The starting design is an 85-residue minibinder that rests two helices against a TonB protein from the Gram-negative bacterium Roseomonas.

Target sequence: MRIQGANPGADWMAAFRAWLDRNGYYPQMAAMAGEDGTATVRFTVLKNGRVQDLRLVSRSGSKWLDMGAQAMLRDKTLPPFPEGTRADSTEITLTIDYILIRR

Starting binder: DVERKLDHIMLDIKIIKDMVKEMLDEGDKDEKKREYLIKLKKIFEVQFYRRIKTSTTLSKKTKKKRIKEFKKMTKKLEKLLKKLN

The two are predicted to dock like this:
């Protein structure tokens, strides 16, 4: 997964990457159908970690992956901004590369 | 672990819910698509309850909490599916 755009600092970015590692998943129907691709979502994160204005900005080619990228974030509380952060919110563009790896 | 797998099944249900909401918003009346989504809901419900039933690492309290949360979610999805009818 790749995170691009403005952020409230390196400490928050590290916390969000850790959150993604814990909370990311590959939708079952996409995996079973052999579907992969790249989905891009955009959203606003508030100082308290709340997600607003979540939307898909680039389609992966799989409806399951596109909906999954949004479902992963919808109604979730992300890490709050570090103490002392002046920004009340920031806009994040998250690019998720869904890759099926054959073993 | 079991809780992570339960979370993934819940996300699969959220995807179905979002697809049903999109169908309602667009007036999509594709009966085969509706029946397919109902079948998937049942499959994921079976998966969820099997993982709860067979888990030896989840406490009784955690199992009750996860079942309550899952039922709330699937009940909402069932209501949306009825609106497509």
């Amino acid at each position: 997964m790749r995170i691009q755009g403005a952020n409230p600092g390196a400490d928050w970015m590290a916390a969000f990457r850790a959150w993604l590692d814990r909370n990311g998943y590959y939708p079952q129907m996409a995996a079973m159908a052999g579907e992969d691709g790249t989905a891009t979502v955009r959203f606003t994160v508030l100082k308290n970690g709340r997600v607003q204005d979540l939307r898909l900005v680039s389609r992966s080619g799989s409806k399951w992956l596109d909906m999954g990228a949004q479902a992963m974030l919808r109604d979730k509380t992300l890490p709050p901004f570090p103490e002392g952060t002046r920004a009340d919110s920031t806009e994040i563009t998250l690019t998720i590369d869904y890759i099926l790896i054959r073993r | 672990d079991v809780e992570r797998k339960l979370d993934h099944i819940m996300l699969d249900i959220k995807i179905i819910k979002d697809m049903v909401k999109e169908m309602l918003d667009e007036g999509d009346k594709d009966e085969k698509k509706r029946e397919y989504l109902i079948k998937l809901k049942k499959i994921f419900e079976v998966q969820f309850y099997r993982r709860i039933k067979t888990s030896t690492t989840l406490s009784k309290k955690t199992k009750k909490k996860r079942i309550k949360e899952f039922k709330k979610m699937t009940k909402k999805l069932e209501k949306l599916l009825k609106k497509l009818n």

On the binder's first helix, L11, I15 and M19 cover a mostly hydrophobic strip that includes target Y25, W64 and M67, while D12 hydrogen-bonds to target Q28. The second helix sets L40 and F44 against target M29. All structures and outcomes here come from computation, with no assay behind them.

The first variant changes I to S at position 9, Y to F at 36 and L to M at 40. I9 and Y36 only graze the target, whereas L40 leans on target M29 and W64. Predicted affinity comes out far behind the starting design, which remains the current lead. No reliable pose emerges, and the blame cannot be assigned to one edit.

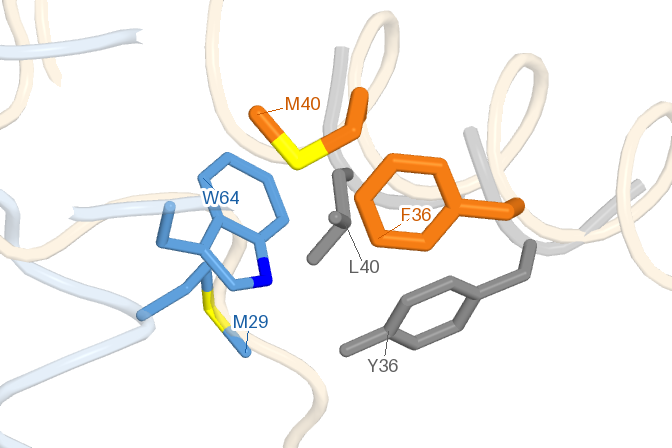
L to M at 40 and Y to F at 36, overlaid on the earlier pose by target M29 and W64, with old side chains gray, new ones orange and target residues blue. Only one of the repeated predictions is pictured each time, with dashes for its possible hydrogen bonds; the discussion ignores those that don't recur across predictions.

Next come L to F at position 11, K to Q at 14 and M to V at 19. L11 touches target Y25 and A71, K14 lies near target K76, and M19 meets target K63, W64 and M67. When these edits are modeled, the complex is essentially unaffected. F11 adds target G68 and M72, and Q14 removes a like-charge pairing, but V19 loses target M67. Gains and losses may cancel, and the edits are not kept.

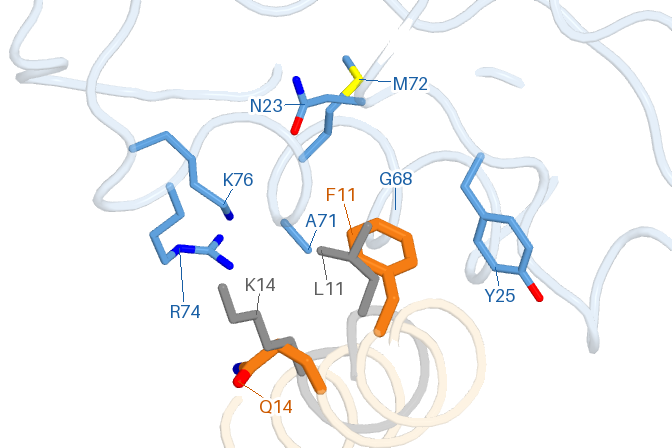
L to F at 11 and K to Q at 14, near target Y25, A71, M72 and K76.

Another variant takes H to I at position 8, D to Y at 12 and M to Q at 19, residues that touch target Y25, Q28 and the W64 patch, respectively. The way I see it, this is a large loss for predicted binding. The binder cannot be placed with confidence, so the cause stays open.

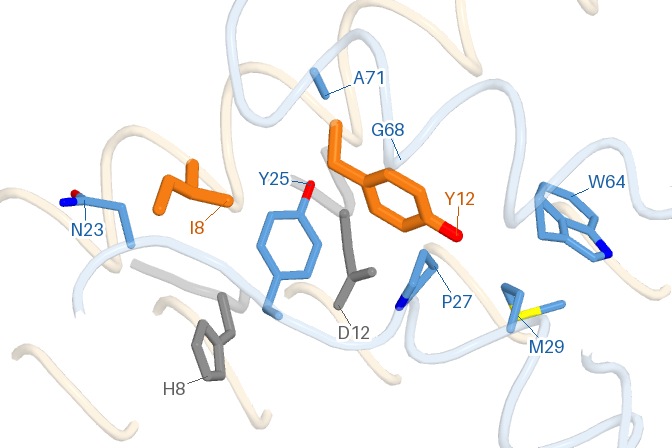
D to Y at 12 and H to I at 8, near target Y25, P27 and M29.

Now try R to L at position 4, I to Y at 15 and Q to L at 47. R4 hydrogen-bonds to the target backbone at D21 and R22, I15 nestles among target P27, W64, M67 and G68, and Q47 bonds to target Q28. Computed affinity falls far behind the current lead, with no trustworthy pose. Leucine side chains cannot make those bonds, and tyrosine may be too bulky.

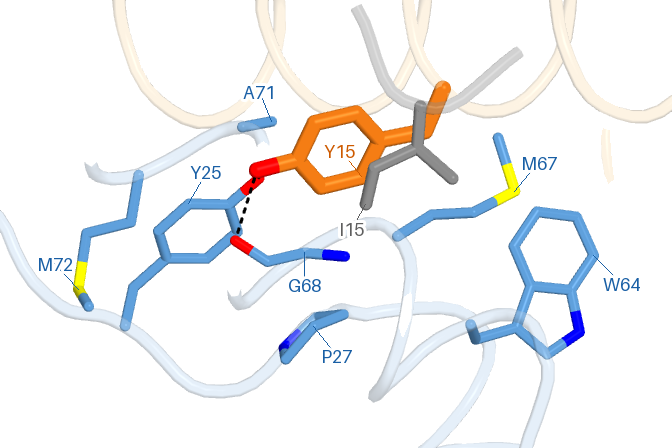
I to Y at 15, among target P27, W64, M67 and G68.

D to L at position 12 alters only the aspartate that hydrogen-bonds to the side chain and backbone of target Q28. The modeled complex is severely destabilized and has no dependable pose. Leucine is similar in size but nonpolar, which suggests those bonds help anchor the binder.

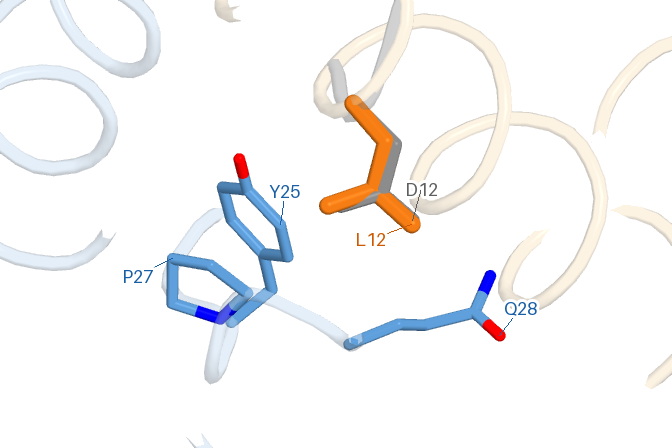
D to L at 12, overlaid on the earlier pose by target Y25, P27 and Q28.

The next variant combines I to L at position 9, D to A at 12 and F to Y at 44. All three sit by target Q28, and F44 also touches target M29. I read the prediction as a heavy loss for binding. The pose is again uncertain, and losing the aspartate may be reason enough.

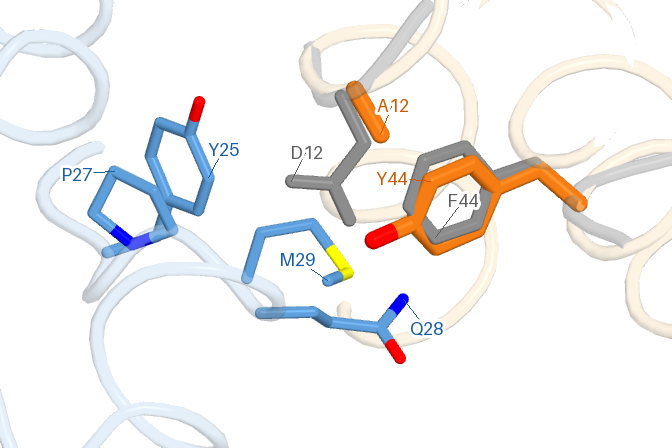
F to Y at 44 and D to A at 12, overlaid on the earlier pose by target Y25, P27, Q28 and M29.

D to G at position 18 removes a side chain that touches target M67 and forms a salt bridge with target R74. Predicted affinity comes out about even, and the current lead stays. Glycine merely brushes target M67, so the bridge seems dispensable.

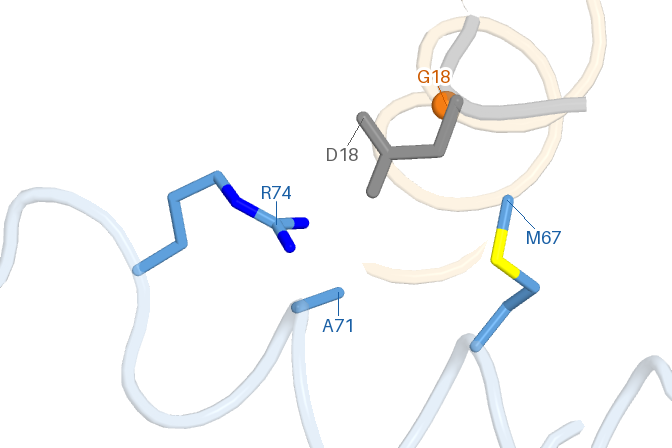
D to G at 18, near target M67, A71 and R74.

E to D at position 22 shortens a residue that pairs with target K63 and rests on target M67. In the model, the complex is about as stable, and the edit is not kept. D22 loses the salt bridge, suggesting that this one also contributes little.

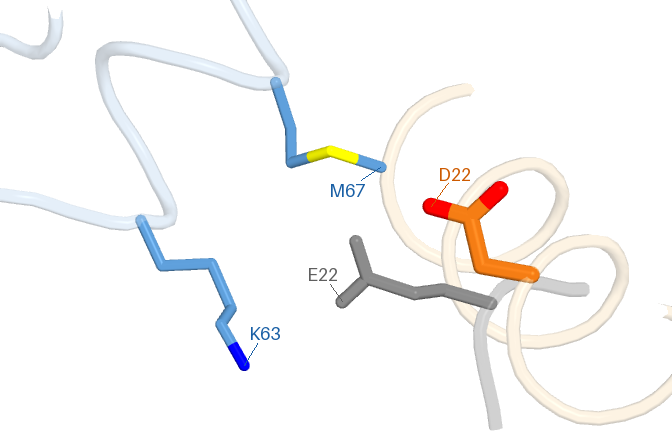
E to D at 22, beside target K63 and M67.

L to N at position 11 replaces the leucine lying against target Y25 and A71. To my eye, this is a loss for predicted binding. Asparagine keeps only the contact with target Y25, and its amide probably suits this nonpolar spot poorly.

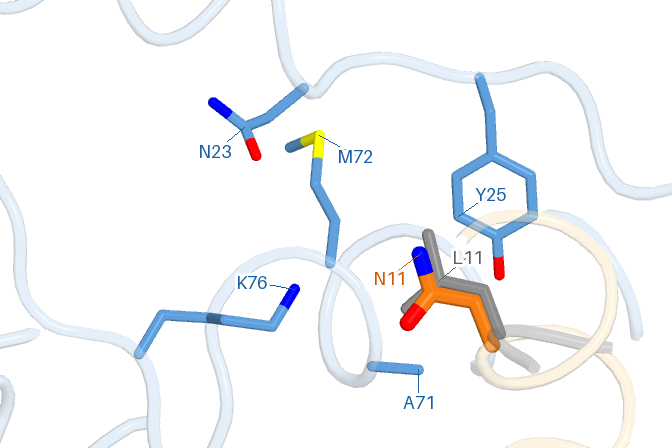
L to N at 11, near target Y25, A71 and M72.

Then come R to Q at position 4, L to K at 40 and F to H at 44. R4 holds the target backbone, while L40 and F44 flank target M29. Expected affinity trails the current lead badly. Q4 makes no lasting contact, K40 loses target W64, and H44 loses target Q28. Both the missing hydrogen bonds and the more polar surroundings of the methionine could contribute.

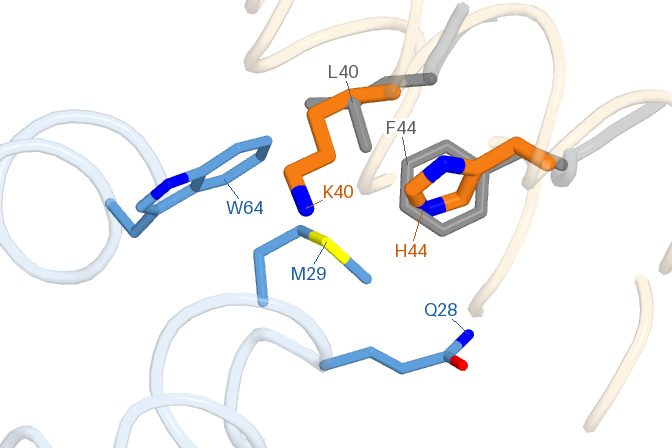
L to K at 40 and F to H at 44, by target Q28, M29 and W64.

L to F at position 40 enlarges a residue touching target M29 and W64. When it is modeled, the complex is stabilized, and this variant becomes the current lead. F40 trades target W64 for M32 while keeping M29, and an aromatic ring plausibly suits the two methionines. Binder D12 also gains a hydrogen bond to target Y25, and binder Y36 settles onto target M29.

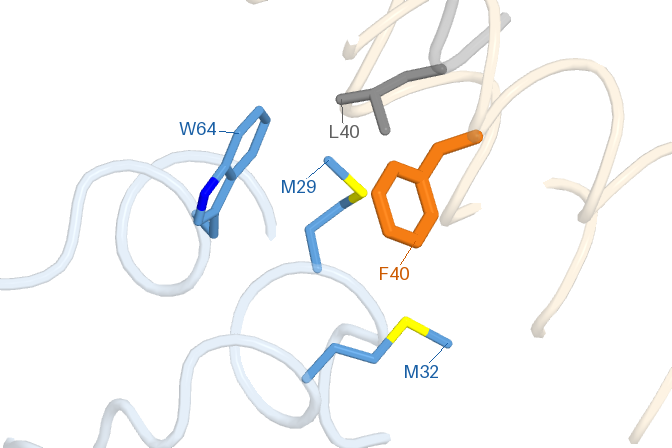
L to F at 40, with target M29, M32 and W64.

On that background come K to M at position 14, D to R at 18 and M to Y at 19. The old residues face target K76, R74 and the W64 patch, respectively. As I see it, the trio is a gain for predicted binding, and it joins F40 in the current lead. Y19 keeps the methionine's partners, and binder I16 now reaches target M29 and W64. M14 removes one like-charge pairing, yet R18 creates another with target R74. Better packing may be responsible, but no single edit can claim the credit.

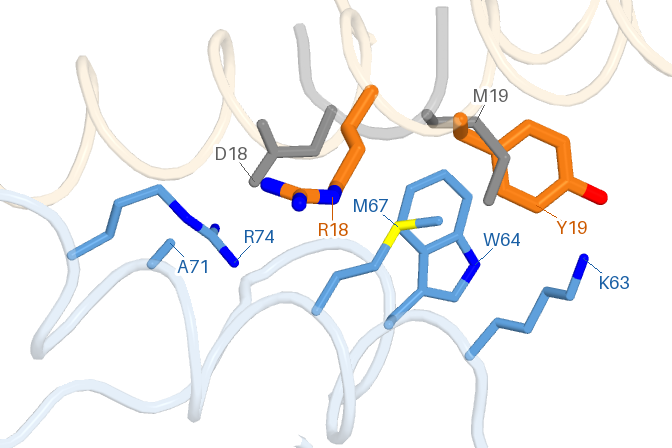
M to Y at 19 and D to R at 18, near target K63, W64, M67 and R74.

Next are L to N at position 11, R to I at 18 and Y to M at 36. L11 touches target Y25 and A71, R18 target M67, and Y36 target M29. Predicted affinity comes out behind the current lead. N11 bonds to target K76, I18 adds target A71, and M36 shifts to target W64. However, binder D12 lets go of target Y25, which may outweigh those additions.

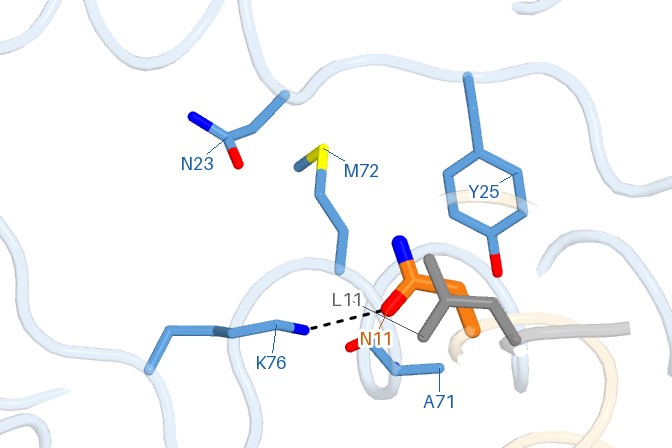
L to N at 11, with target Y25, A71 and K76.

Another variant makes L to M at position 11, D to N at 12 and R to S at 18. L11 and R18 sit as before, and D12 bonds to target Y25 and Q28. The modeled complex is strongly destabilized. M11 swaps target A71 for M72, S18 stays on target M67, and N12 retains only the bond to the backbone of target Q28. Even this close relative of aspartate seems unable to sustain the network, though the other edits may contribute.

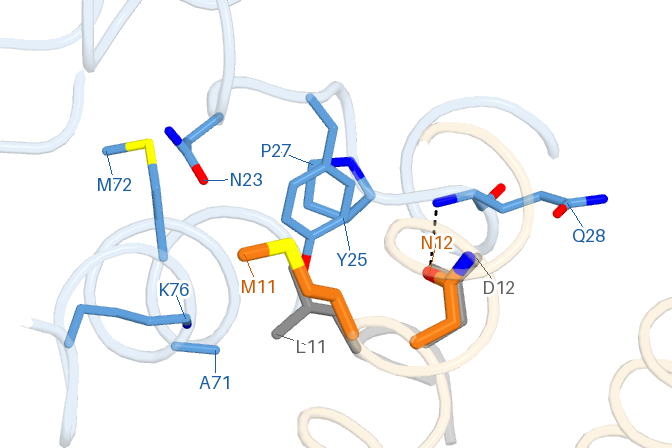
D to N at 12 and L to M at 11, near target Y25, Q28, A71 and M72.

L to N at position 11 returns alone, replacing the current lead's contact with target Y25 and A71. I count it as a loss for predicted binding. N11 misses target A71, and binder D12 loses its bonds to target Y25, hinting that leucine also steadies its neighbor.

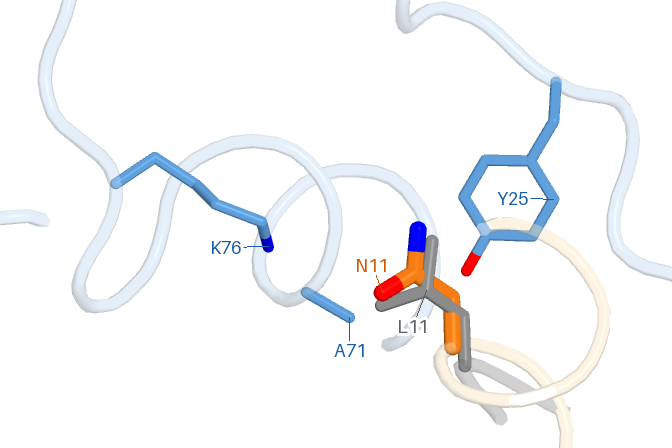
L to N at 11, beside target Y25, A71 and K76.

I to Y at position 16 changes a residue resting on target M29 and W64. Computed affinity lands far behind the current lead. Y16 keeps only target M29, which binder Y36 no longer touches. The larger ring may disturb how the two helices meet the target.

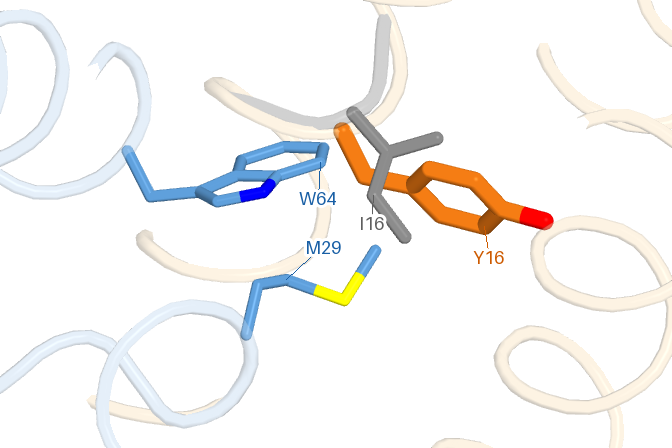
I to Y at 16, by target M29 and W64.

The best design overall carries M14, R18, Y19 and F40, and is predicted to bind far better than the start.

Final binder: DVERKLDHIMLDIMIIKRYVKEMLDEGDKDEKKREYLIKFKKIFEVQFYRRIKTSTTLSKKTKKKRIKEFKKMTKKLEKLLKKLN

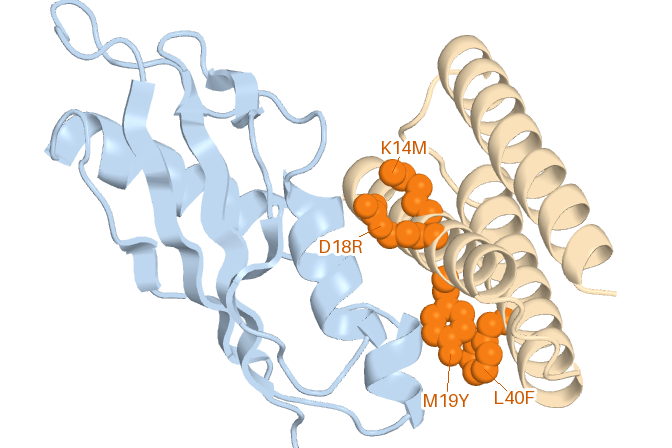
The final complex, with the target pale blue, the binder pale orange and changed side chains as orange spheres.

For this target, the predictions favor a polar anchor surrounded by close hydrophobic packing. The anchor is binder D12, bonded to target Y25 and Q28, and every variant replacing it fares far worse. Around it, they favor a nonpolar residue at 11, isoleucines at 15 and 16 by target W64, and phenylalanine at 40 against target M29 and M32. Binder R4, Y19, F44 and Q47 look worth keeping, although they, like I15, are only tested in combinations. The salt bridges from positions 18 and 22 each appear optional. The predictions argue against asparagine at 11, tyrosine at 16 and, above all, giving up the aspartate at 12.